# Designing a nanobody against a helix-turn-helix protein

The target is a helix-turn-helix domain-containing protein from Psychrobacter piechaudii.

Target sequence: MPKKTPRNHKLTDHDFLQLSKTEGKARARIRLLMMHQLSQGHPIATVAENFGYNPRSVYTIRRKYWLHGITSVYDAAGRGRKSLLAEK

Starting nanobody, numbered sequentially: QVQLVESGGGLVQAGGSLRLSCAASGYTSGIFYAGWYRQAPGKERELVAGIYLARGTTYYADSVKGRFTISRDNAKNTVYLQMNSLKPEDTAVYYCAAIRRGRGTEVYWGQGTQVTVSS

Every structure and binding outcome here is computed, not measured.

## Trial 1

Problem: The binder mutations are Y to S at position 52, R to H at 101, T to R at 105 and Y to W at 108. The first three original residues hydrogen-bond to target H14, T22 and E23 respectively, and the fourth touches target A77. What happens?

Solution: Predicted binding is far weaker, with no reliable pose. Disrupted hydrogen bonds may contribute, but no mutation can be singled out.

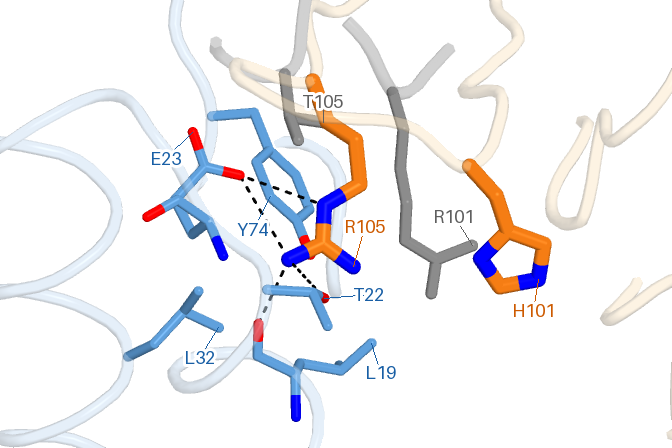
T to R at 105 and R to H at 101, with old side chains gray, new ones orange and target residues, including T22 and E23, blue. Dashes in these pictures mark polar contacts in a single prediction; the discussion ignores those that don't recur across predictions.

## Trial 2

Problem: In CDR3, binder V107 rests against target T71 and Y74 and pairs backbones with D75 and A77. Does V to I at position 107 help?

Solution: It scores below the parent, and its placement is uncertain. The extra carbon may crowd a snug site.

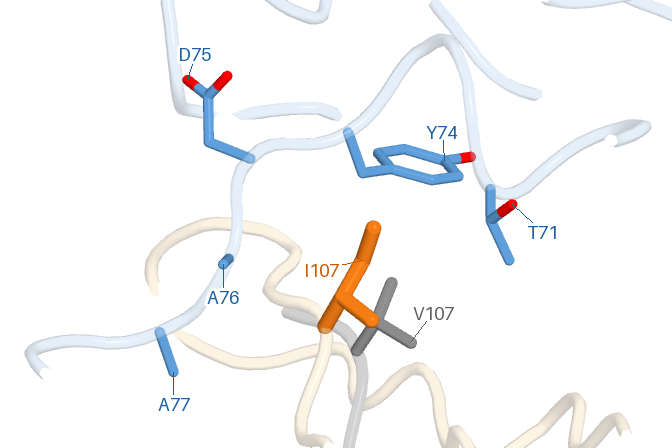
V to I at 107, near target T71 and Y74.

## Trial 3

Problem: Binder Y33 touches target H14 and I70, binder R101 and T105 hydrogen-bond to target T22 and E23, and binder R103 grazes target G24 and K25. What follows from Y to R at position 33, R to P at 101 and 103, and T to S at 105?

Solution: The set is predicted to diminish binding sharply, and no dependable complex emerges. Two prolines could distort CDR3, or the lost aromatic packing could matter.

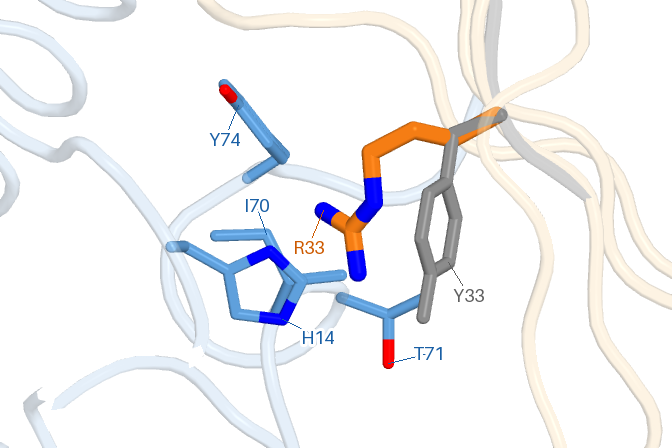
Y to R at 33, overlaid on the parent's pose beside target H14 and I70.

## Trial 4

Problem: In CDR2, binder Y59 contacts target D13 and H14, hydrogen-bonding to D13's backbone. Binder T105 bonds to target E23 and touches Y74. How do Y to N at position 59 and T to S at 105 fare?

Solution: The pair scores above the parent and is carried forward. Serine keeps threonine's contacts, asparagine only leans on target D13, and binder D62 gains a salt bridge to target K10. That bridge may help, though neither mutation is tested alone.

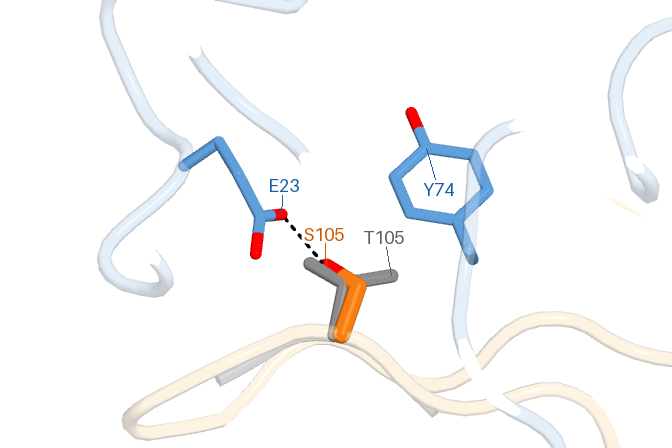
T to S at 105, beside target E23 and Y74.

## Trial 5

Problem: Binder R103 now pairs backbones with target K25, while binder S105 bonds to target E23 through both backbone and hydroxyl. What about R to L at position 103 and S to A at 105?

Solution: Predicted binding is weaker. Leucine's backbone pairs with target G24 instead, and alanine keeps its backbone bond but lacks the hydroxyl, plausibly part of the cost.

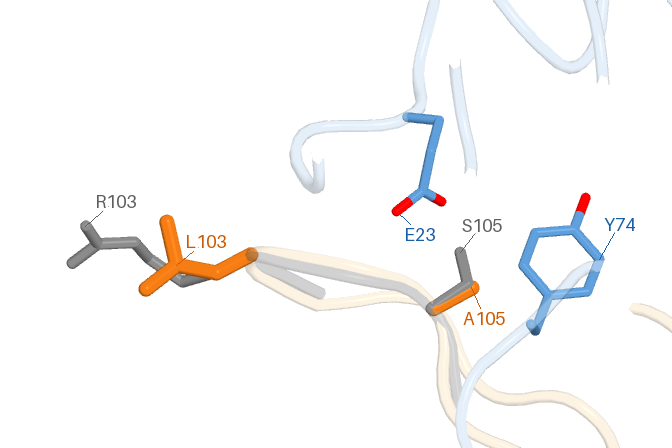
S to A at 105 and R to L at 103, with target E23 and Y74.

## Trial 6

Problem: In CDR1, binder F32 lies against target L19. What does F to R at position 32 do?

Solution: It scores far below the parent, without a trustworthy pose. A charged side chain probably makes a poor partner for leucine.

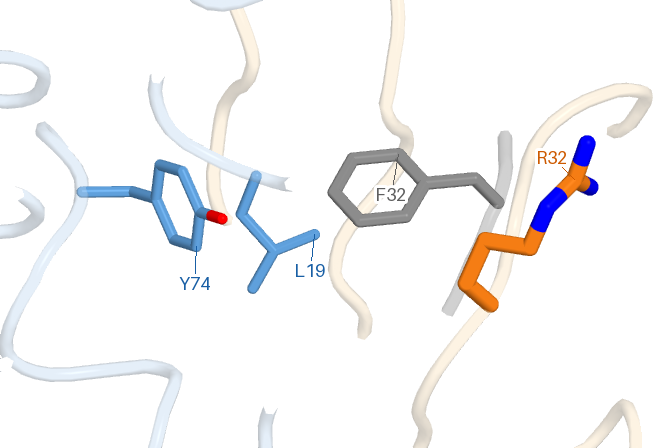
F to R at 32, near target L19 and Y74.

## Trial 7

Problem: Binder G104 brushes target E23 and K25, and binder V107 sits on target T71 and Y74. How does the design respond to G to V at position 104 and V to W at 107?

Solution: Predicted binding is much weaker. Valine reaches target K25 and tryptophan adds packing and hydrogen bonds, but the pose shifts. The added bulk may force a less favorable fit despite the extra contacts.

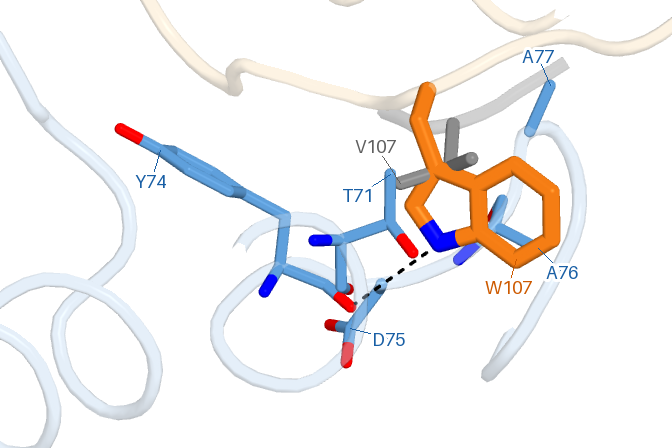
V to W at 107, with target T71 and Y74 through A77.

## Trial 8

Problem: Binder Y33, in CDR1, contacts target H14 and I70. What comes of Y to W at position 33?

Solution: It is predicted to boost binding and joins the parent. Tryptophan covers target I70 and T71, and binder I99 now also reaches target I70. Better hydrophobic packing seems to outweigh losing binder D62's salt bridge.

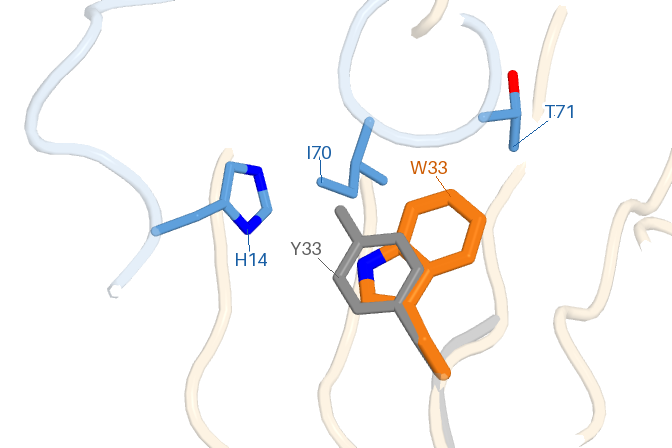
Y to W at 33, beside target H14, I70 and T71.

## Trial 9

Problem: Binder Y108 rests on target A77. Does Y to R at position 108 change anything?

Solution: The variant scores below the parent. Arginine finds no lasting contact, suggesting that the ring better suits this nonpolar spot.

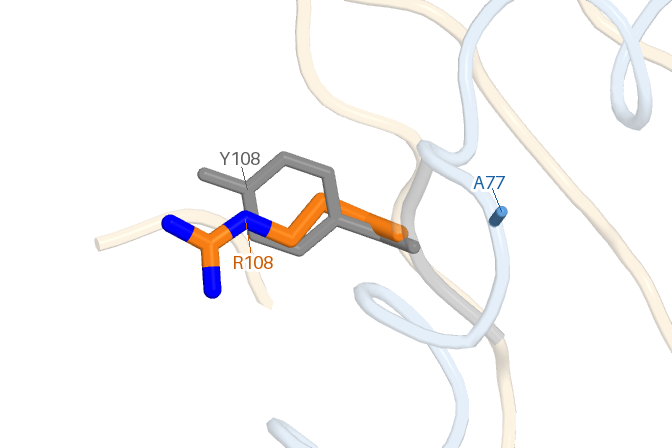
Y to R at 108, near target A77.

## Trial 10

Problem: Binder W33 covers target I70 and T71, binder A97 skims target T71, and binder R101 and S105 bond to target T22 and E23. What results from W to R at position 33, A to S at 97, R to L at 101 and S to Y at 105?

Solution: Predicted binding is far weaker, and the pose is unresolved. Removing a packing ring and altering hydrogen-bonding side chains together may explain it.

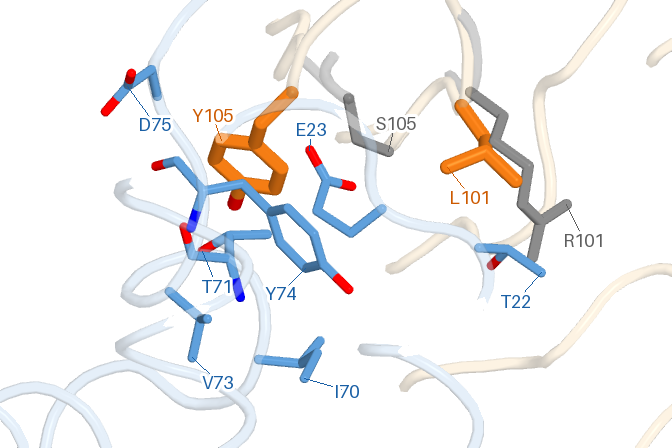
S to Y at 105 and R to L at 101, overlaid on the parent's pose near target T22, E23 and Y74.

## Trial 11

Problem: Binder W33, Y52, N59 and E106 touch target I70, H14, D13 and A77 respectively. How do W to Y at position 33, Y to G at 52, N to Y at 59 and E to Y at 106 perform?

Solution: They score far below the parent. All three new tyrosines find contacts, but glycine loses the hydrogen bond and packing with target H14. That loss and the reversal at 33 are likely contributors.

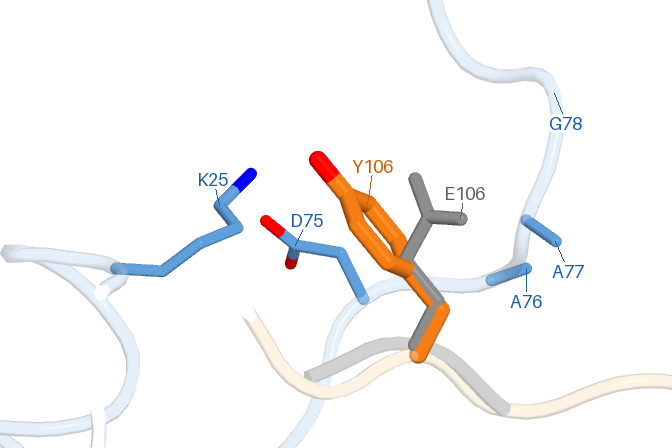
E to Y at 106, with target K25, D75 and A77.

## Trial 12

Problem: Binder S105 hydrogen-bonds to target E23 and touches Y74. What is the effect of S to E at position 105?

Solution: It is predicted to diminish binding greatly. Glutamate lies against target A77 instead, and binder R45 loses its backbone bond to target H68. Repulsion from target E23 probably displaces the loop.

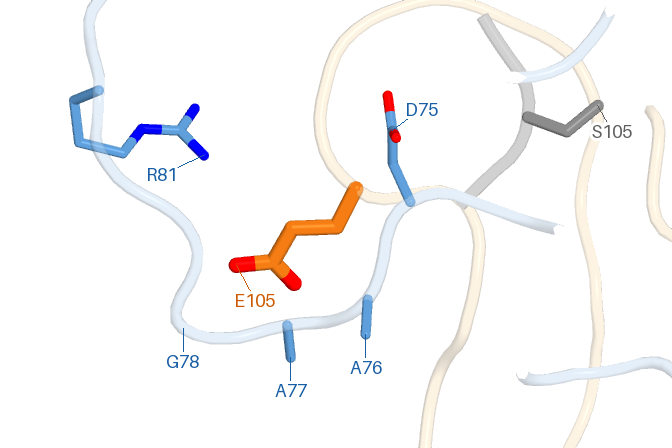
S to E at 105 near target A77, with the parent overlaid on the new pose.

## Trial 13

Problem: Binder V107 pairs backbones with target D75 and A77. What happens with V to P at position 107?

Solution: Predicted binding is much weaker. Proline still contacts target T71 and Y74, but the backbone bonds vanish, probably because it lacks an amide hydrogen and constrains the chain.

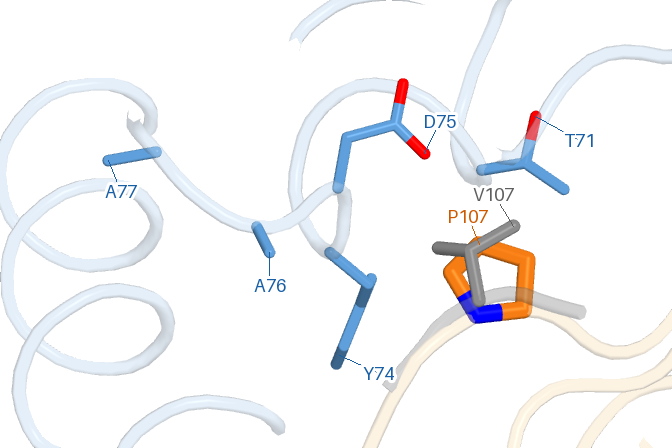
V to P at 107, beside target T71, Y74, D75 and A77.

## Trial 14

Problem: Binder S105 has target E23 and Y74 as partners. How does S to D at position 105 compare?

Solution: It scores far below the parent. Aspartate loses both partners and merely grazes target A77, again suggesting that like charges repel here.

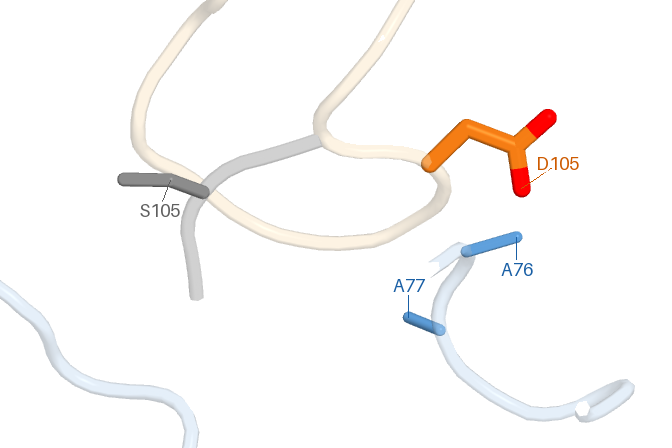
S to D at 105 near target A76 and A77, with the parent overlaid on the new pose.

## Trial 15

Problem: Binder I99 nestles among target I70, T71 and Y74, and binder Y108 meets target A77. What do I to Y at position 99 and Y to M at 108 bring?

Solution: They are predicted to diminish binding severely, leaving no convincing pose. Tyrosine may overfill the isoleucine site, though the two effects cannot be separated.

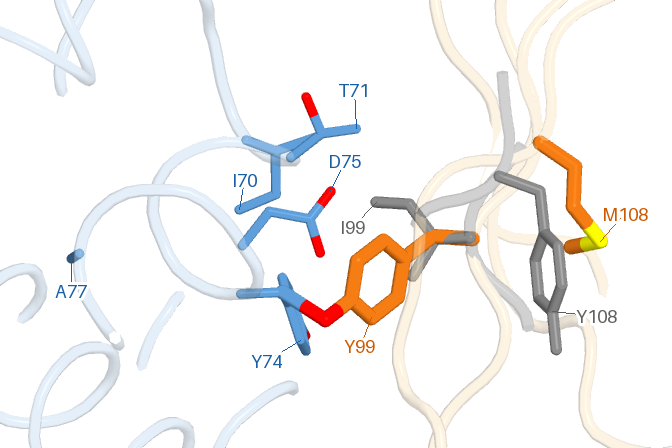
I to Y at 99 and Y to M at 108, with target I70, T71, Y74 and A77.

## Trial 16

Problem: Binder N59 touches target D13, binder A97 skims target T71, binder G102 has no stable partner, and binder E106 meets target A77. What follows from N to Y at position 59, A to T at 97, G to S at 102 and E to D at 106?

Solution: Predicted binding is stronger, and all four are kept. Tyrosine bonds to target N8's backbone and lies against H9, while aspartate adds a salt bridge to target K25. Threonine and serine gain no contacts. The new interactions plausibly help, but no single mutation earns the credit.

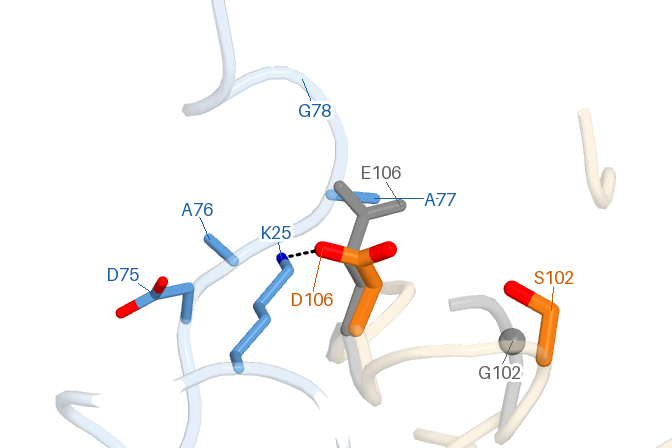
E to D at 106 and G to S at 102, with target K25 and A77.

## What this target wants

The best design comes from trial 16 and scores far above the start. It carries W33, T97, S102, S105 and D106, with position 59 back to tyrosine.

Final sequence: QVQLVESGGGLVQAGGSLRLSCAASGYTSGIFWAGWYRQAPGKERELVAGIYLARGTTYYADSVKGRFTISRDNAKNTVYLQMNSLKPEDTAVYYCTAIRRSRGSDVYWGQGTQVTVSS

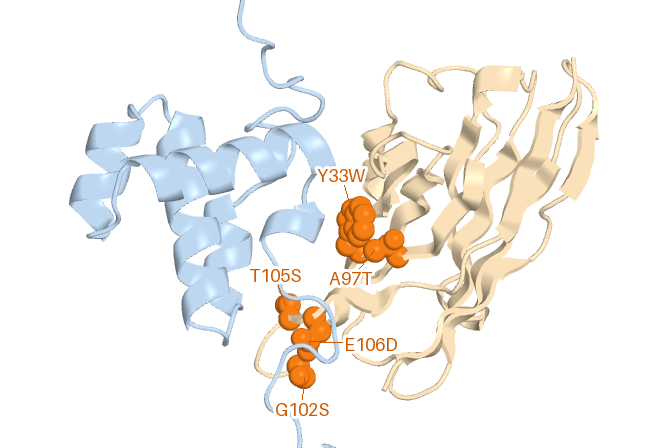
The final complex, with the target pale blue, the binder pale orange and side chains that differ from the start as orange spheres.

The predictions favor a hydrophobic center, with binder W33, I99 and V107 covering target I70, T71 and Y74, and position 107 pairing backbones with target D75 and A77. Aromatic binder residues F32, Y52 and Y108 appear to suit target L19, H14 and A77. The binder's framework adds hydrogen bonds to target H68 from Y37, E44 and R45.

At the polar edge, the models favor a small hydroxyl at binder position 105 for target E23. The best design also pairs binder R101 with target T22 and binder D106 with target K25.

The predictions argue against acids at binder position 105, proline or residues larger than valine at 107, and arginine at 32 or 108.